Q: What is the target, and where does the binder sit?

A: The target is the cell division protein BolA from Pseudomonadota. The site spans a helical face, neighbouring strands and nearby loops.

Q: The target sequence is: MQVKARIAEKLSAAFAPQSLNVEDESHRHEGHSGHRPGGESHFRVHIVSEAFRGKSRIERHRMVNQILSAELAGGVHALAIHASAPGEPTAS

The starting design, an 88-residue minibinder, is: NSPAAVRVIDEVAKLGEKLAHRISAPINLKLWDLLEKAEKNPISQTVVRKLQQLLAEMKEPHLDLPAIDRLIRELMRDVTREEAAANQ

The predicted pose of the binder on its target:
């Protein structure tokens, strides 16, 4: 199973999101921290879930990092997280 | 936490989110663990000053990842020590 698909599967199962987008951004970072050729090392997640309502930015990062701990310990070198509850203003 | 502590924690969190692809996953995970502890427990002025040093490193155009990692590890020890002392 591709890393992108596993990230999406785990986040969907954990947070039942209203919206979920997982982007592989490895091509943007090949000259920086992308030391693993072939991609699937740098991801960006946009996730909208009621599970994040009332949670601080720090709590939301902890919640996502906990679910993806195996991936972050393995082949995912960097993960950008944008987590919100439905109806919240999104930050860039 | 004091207004200064709240402000620097928030600034580090915002910048950490923006820099996620430039800071490796092992460093980034430690950053979020540190920020969680600092958010949950009052931190001293000494910790605030070290967080300001960390913030300054994170603002550099060329990131010194070893320095950032070292500061995060030192801060985690300090915050953990202060948490233990507060729970006496």
């Amino acid at each position: 199973m591709q890393v992108k698909a596993r990230i999406a599967e785990k986040l969907s199962a954990a947070f039942a999101p209203q919206s979920l987008n997982v982007e592989d951004e490895s091509h943007r970072h090949e000259g920086h921290s992308g030391h693993r050729p072939g991609g699937e090392s740098h991801f960006r997640v946009h996730i909208v879930s009621e599970a994040f309502r009332g949670k601080s930015r720090i709590e939301r990062h902890r919640m996502v990092n906990q679910i993806l701990s195996a991936e972050l310990a393995g082949g995912v070198h960097a993960l950008a997280i944008h987590a919100s509850a439905p109806g919240e203003p999104t930050a860039s | 936490n004091s207004p200064a502590a709240v402000r620097v924690i928030d600034e580090v969190a915002k910048l950490g989110e923006k820099l996620a692809h430039r800071i490796s996953a092992p460093i980034n995970l430690k950053l979020w663990d540190l920020l969680e502890k600092a958010e949950k427990n009052p931190i001293s002025q000494t910790v605030v000053r070290k967080l300001q040093q960390l913030l300054a490193e994170m603002k550099e155009p060329h990131l010194d990842l070893p320095a950032i990692d070292r500061l995060i590890r030192e801060l985690m020890r300090d915050v953990t020590r202060e948490e233990a002392a507060a729970n006496q």

How do they fit together?

A: All structures and outcomes here are computed predictions, with no experimental test behind them. The binder's first helix runs from target Arg57 and Ile58 to the strands around His42 and Ala80. Its second helix lies along target Ile58, His61, Arg62 and Asn65.

Q: What does W32L do in the second helix?

A: Predicted affinity is lower than for the start. Binder Trp32 rests against target Ile58 and His61. Leucine keeps both and adds Arg62, but binder His21 loses target Phe43, and binder Leu29 loses target Leu72. The smaller side chain may change how the binder settles.

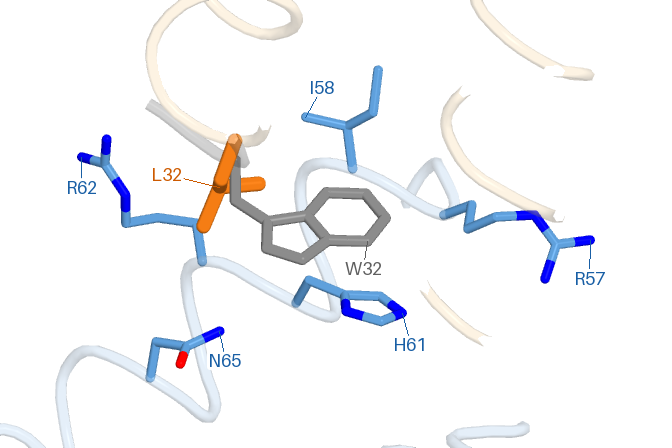
W32L beside target Ile58, His61 and Arg62, with the old side chain gray, the new one orange and target residues blue. These views use one predicted model apiece and draw its polar contacts as dashes; a bond that most other predictions lack is treated as absent in the text.

Q: And L35F, one turn along?

A: This variant is predicted to bind more weakly than the start. Either side chain meets target Ile58, while binder His21 loses its contact with target Phe43. The ring apparently adds bulk without finding another partner.

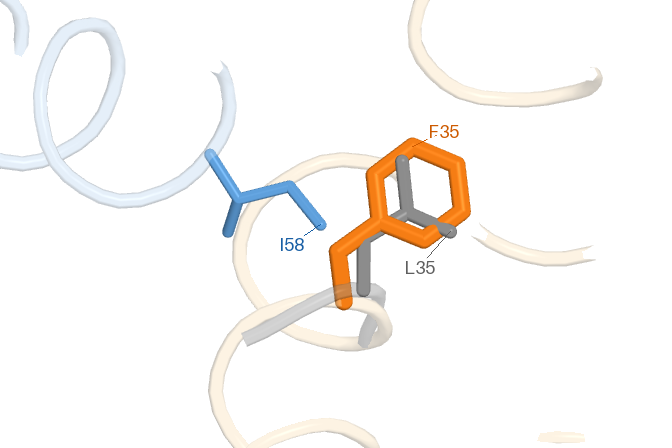
L35F next to target Ile58.

Q: What about E36G, also in the second helix?

A: Predicted affinity increases, making this the best design so far. Binder Glu36 lies against target Arg62 and forms a salt bridge with it, whereas glycine only grazes Arg62 and Ile58. The contacts do not explain why giving up that bridge helps.

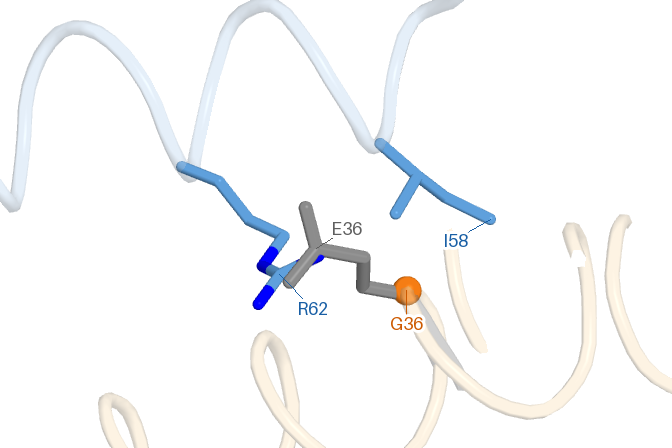
E36G with target Ile58 and Arg62.

Q: With E36G kept, what does S24P do?

A: It comes out ahead in the prediction, so E36G/S24P becomes the best design so far and the new basis for comparison. Serine and proline alike only brush target His77. Proline restricts the backbone and may steady this loop just before binder Ala25, whose backbone hydrogen-bonds to that of His77.

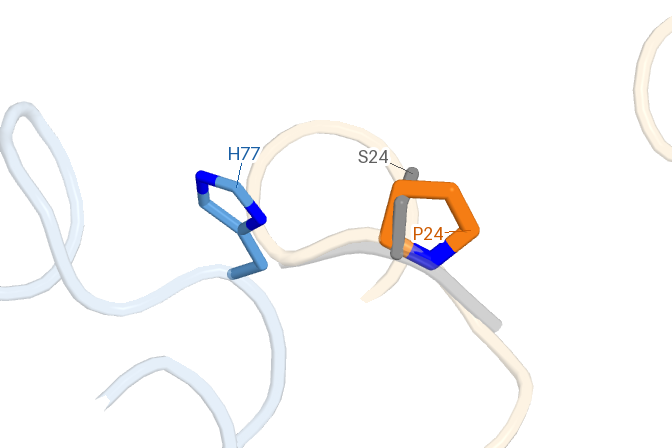
S24P near target His77.

Q: How does H21W fare in the first helix?

A: Predicted affinity is much lower. Binder His21 hydrogen-bonds to target Glu25 in the start, but in the best design so far it only skims Glu25, His42, Arg44 and Ala78. Tryptophan presses against target Glu25, His29, His42, Arg44 and Ala80. Its large ring may fit poorly among these mostly polar neighbours.

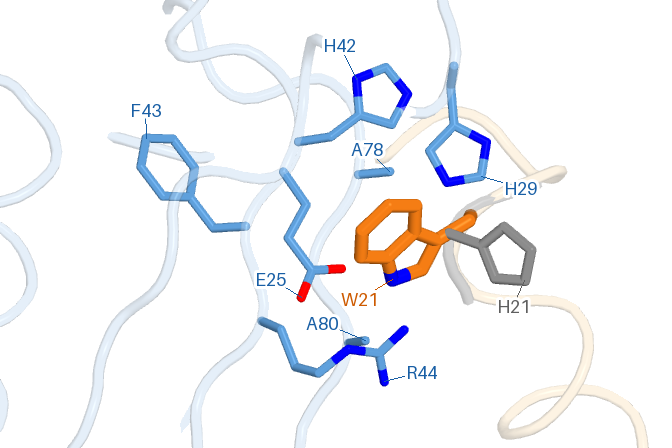
H21W among target Glu25, His29, His42, Arg44 and Ala80.

Q: What happens with E17D, in the same helix?

A: The variant comes out behind in the prediction. Aspartate retains binder Glu17's salt bridge to target Arg57 and hydrogen bond to His61, but no longer nestles against that histidine. Glutamate's extra carbon seems to supply useful reach.

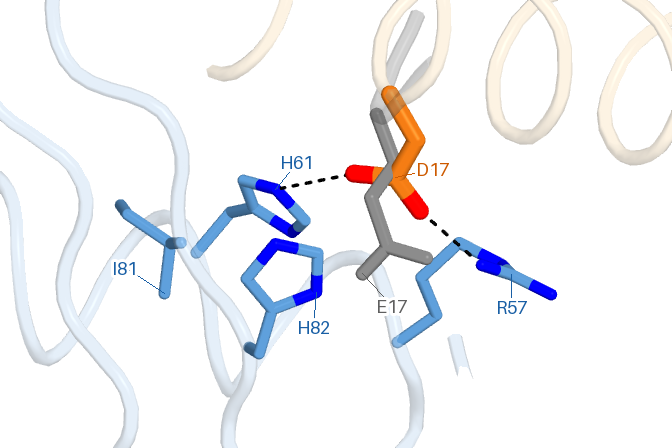
E17D facing target Arg57 and His61.

Q: What does L35F do on the E36G/S24P background?

A: Predicted affinity decreases here too. Phenylalanine meets target Ile58 as leucine does, and binder Trp32 gains a contact with target Arg57. The same result on both backgrounds suggests that leucine's shape suits this spot better.

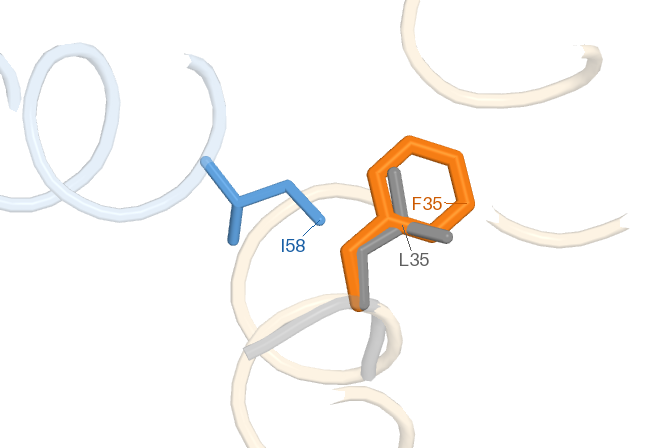
L35F alongside target Ile58.

Q: And A20I, in the first helix?

A: It is predicted to bind more weakly. Binder Ala20 sits against Ala80 on a target strand, and isoleucine reaches Leu79 as well. There may be too little room between helix and strand to hold a branched side chain comfortably.

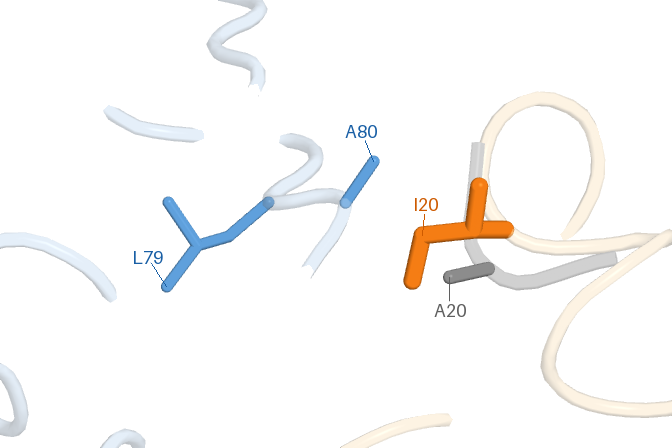
A20I opposite target Leu79 and Ala80.

Q: What about the aromatic swap W32F?

A: Predicted affinity is lower. Phenylalanine touches target Ile58 and His61, just as tryptophan does. Taken with W32L, this suggests that tryptophan's broad double ring covers the patch better than a smaller hydrophobic group, aromatic or not.

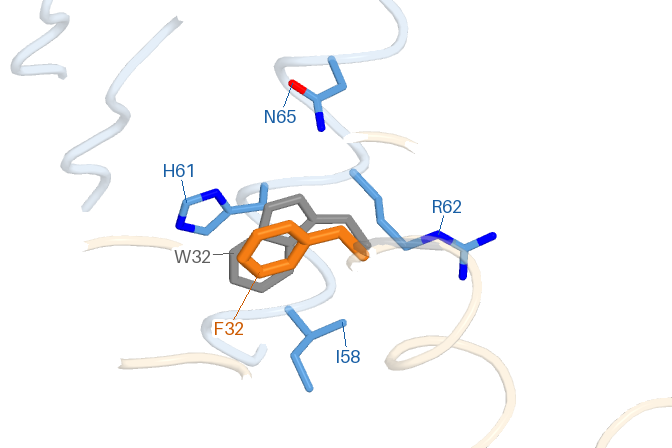
W32F with target Ile58, His61, Arg62 and Asn65.

Q: How does E39V, farther along that helix, compare?

A: Predicted affinity is about the same, and the swap is not kept. Binder Glu39 hydrogen-bonds to target Ser56 and leans on Ile58, but lies near the similarly charged Glu59. Valine makes only faint contact with Ile58, while binder Trp32 picks up target Arg57. Lost contacts and relieved repulsion may roughly cancel.

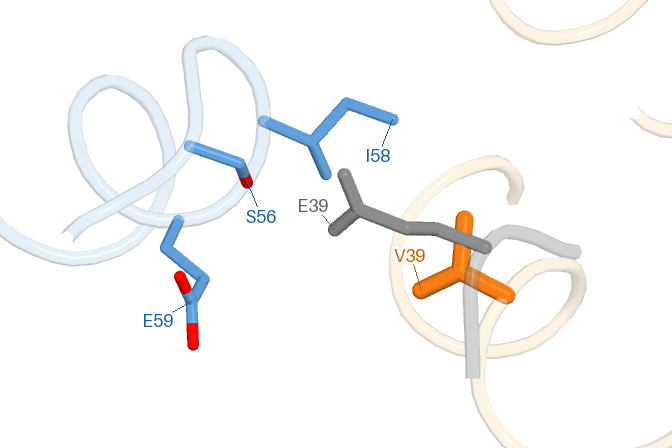
E39V near target Ser56, Ile58 and Glu59.

Q: What does K14A do in the first helix?

A: The prediction is essentially unchanged, so binder Lys14 stays. Lysine lies along target Arg57, which alanine scarcely reaches. That contact appears to be worth little overall, perhaps because both partners are positively charged.

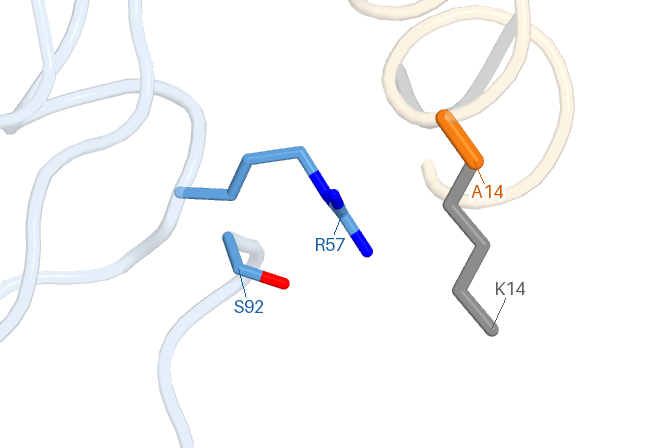
K14A with target Arg57 and Ser92.

Q: And its neighbour, A13Y?

A: This variant comes out far behind in the prediction. Binder Ala13 tucks against target Ile58. The tyrosine cannot be placed reliably, so its contacts are unknown, and crowding is only a plausible explanation.

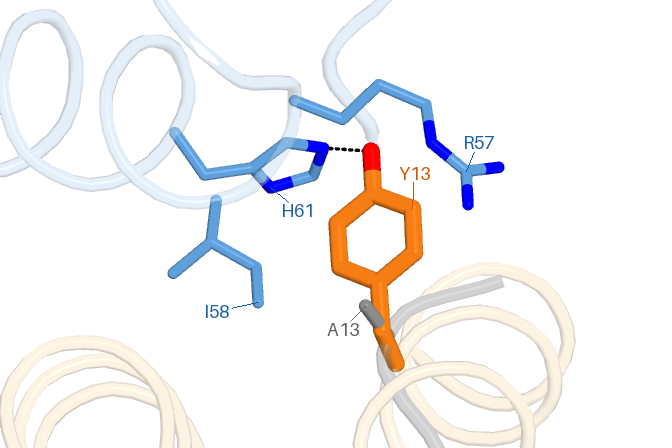
A13Y with target Arg57, Ile58 and His61.

Q: What is the effect of E17L?

A: Predicted affinity decreases sharply. Leucine touches target Arg57 but gives up glutamate's salt bridge to it, along with the hydrogen bond and close contact to His61. Binder Asp10 forms its own bridge to Arg57, evidently without making up the loss. Since aspartate costs less, the polar interactions at position 17 probably matter most.

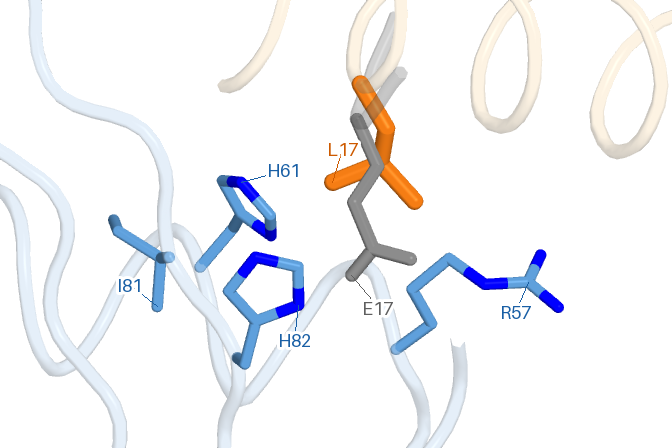
E17L beside target Arg57 and His61.

Q: How about A20S?

A: Weaker binding is predicted. Serine trades alanine's contact with target Ala80 for a hydrogen bond to the backbone of Leu79, which may not repay the cost of taking a hydroxyl out of water. With A20I, this points to a position that prefers something both small and nonpolar.

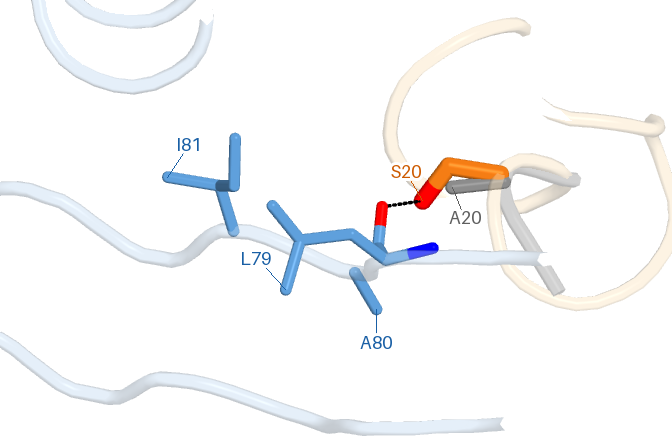
A20S along target Leu79, Ala80 and Ile81.

Q: What does L29F do in the second helix?

A: It comes out behind in the prediction. Binder Leu29 fits against target Asn65 and Leu72, and phenylalanine keeps both while adding Ser69. These contacts offer no clear reason for the decline, though the rigid ring may be harder to accommodate.

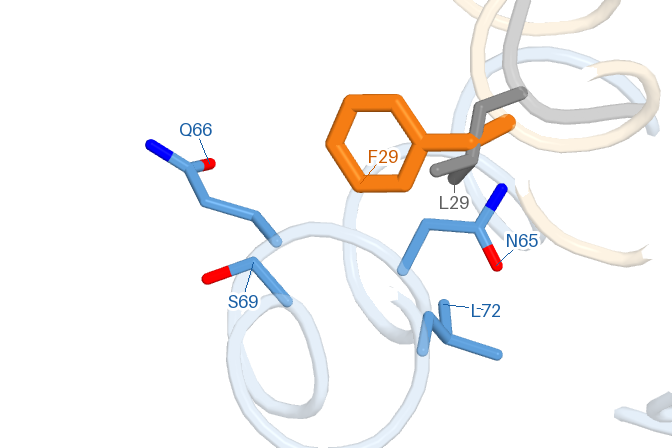
L29F near target Asn65, Ser69 and Leu72.

Q: And H21L, in the first helix?

A: This variant is predicted to bind more tightly, and the swap is kept. Where histidine makes only glancing contacts, leucine settles against target Glu25, Ala78, Leu79 and Ala80. A medium-sized hydrophobic side chain seems to match the nonpolar strand, whereas tryptophan extends onto target His29, His42 and Arg44.

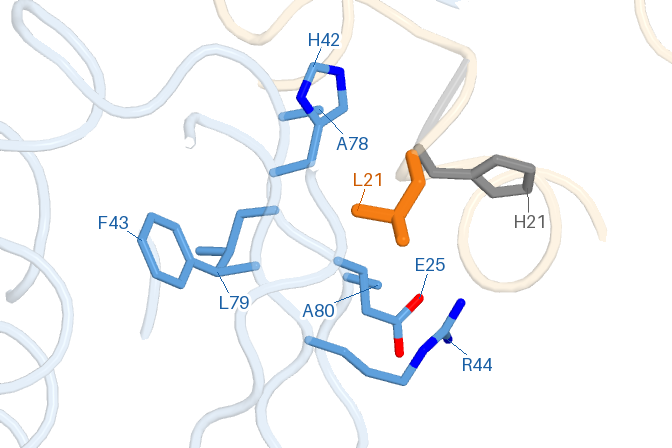
H21L with target Glu25, Ala78, Leu79 and Ala80.

Q: Which design is best overall?

A: It is S24P/E36G/H21L, with a confidently modelled interface and much higher predicted affinity than the start. Its sequence is: NSPAAVRVIDEVAKLGEKLALRIPAPINLKLWDLLGKAEKNPISQTVVRKLQQLLAEMKEPHLDLPAIDRLIRELMRDVTREEAAANQ

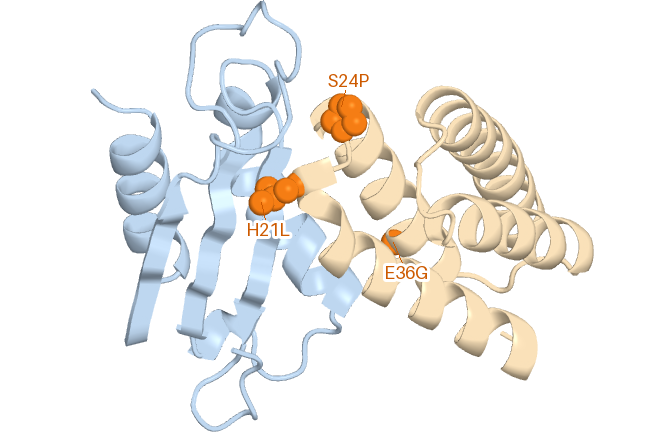
The whole final complex, with the target pale blue, the binder pale orange and side chains that differ from the start as orange spheres.

Q: What does this target want from a binder?

A: Against the target's helical face, the predictions favor binder Glu17 for its charge and reach toward Arg57 and His61, Trp32 across Ile58 and His61, and leucines at positions 29 and 35. They favor small binder residues at close approaches: Ala13 against target Ile58 and Ala20 against target Ala80. Binder Leu21 suits the nonpolar strand, while Pro24 and Gly36 help despite little direct contact. Positions 14 and 39 tolerate the swaps tried.

The predictions argue against large aromatic rings at binder positions 13, 21, 29 and 35, a branched or polar residue at 20, a smaller one at 32, and a shorter or nonpolar one at 17. On this surface, they favor matching size and chemistry over simply touching more of the target.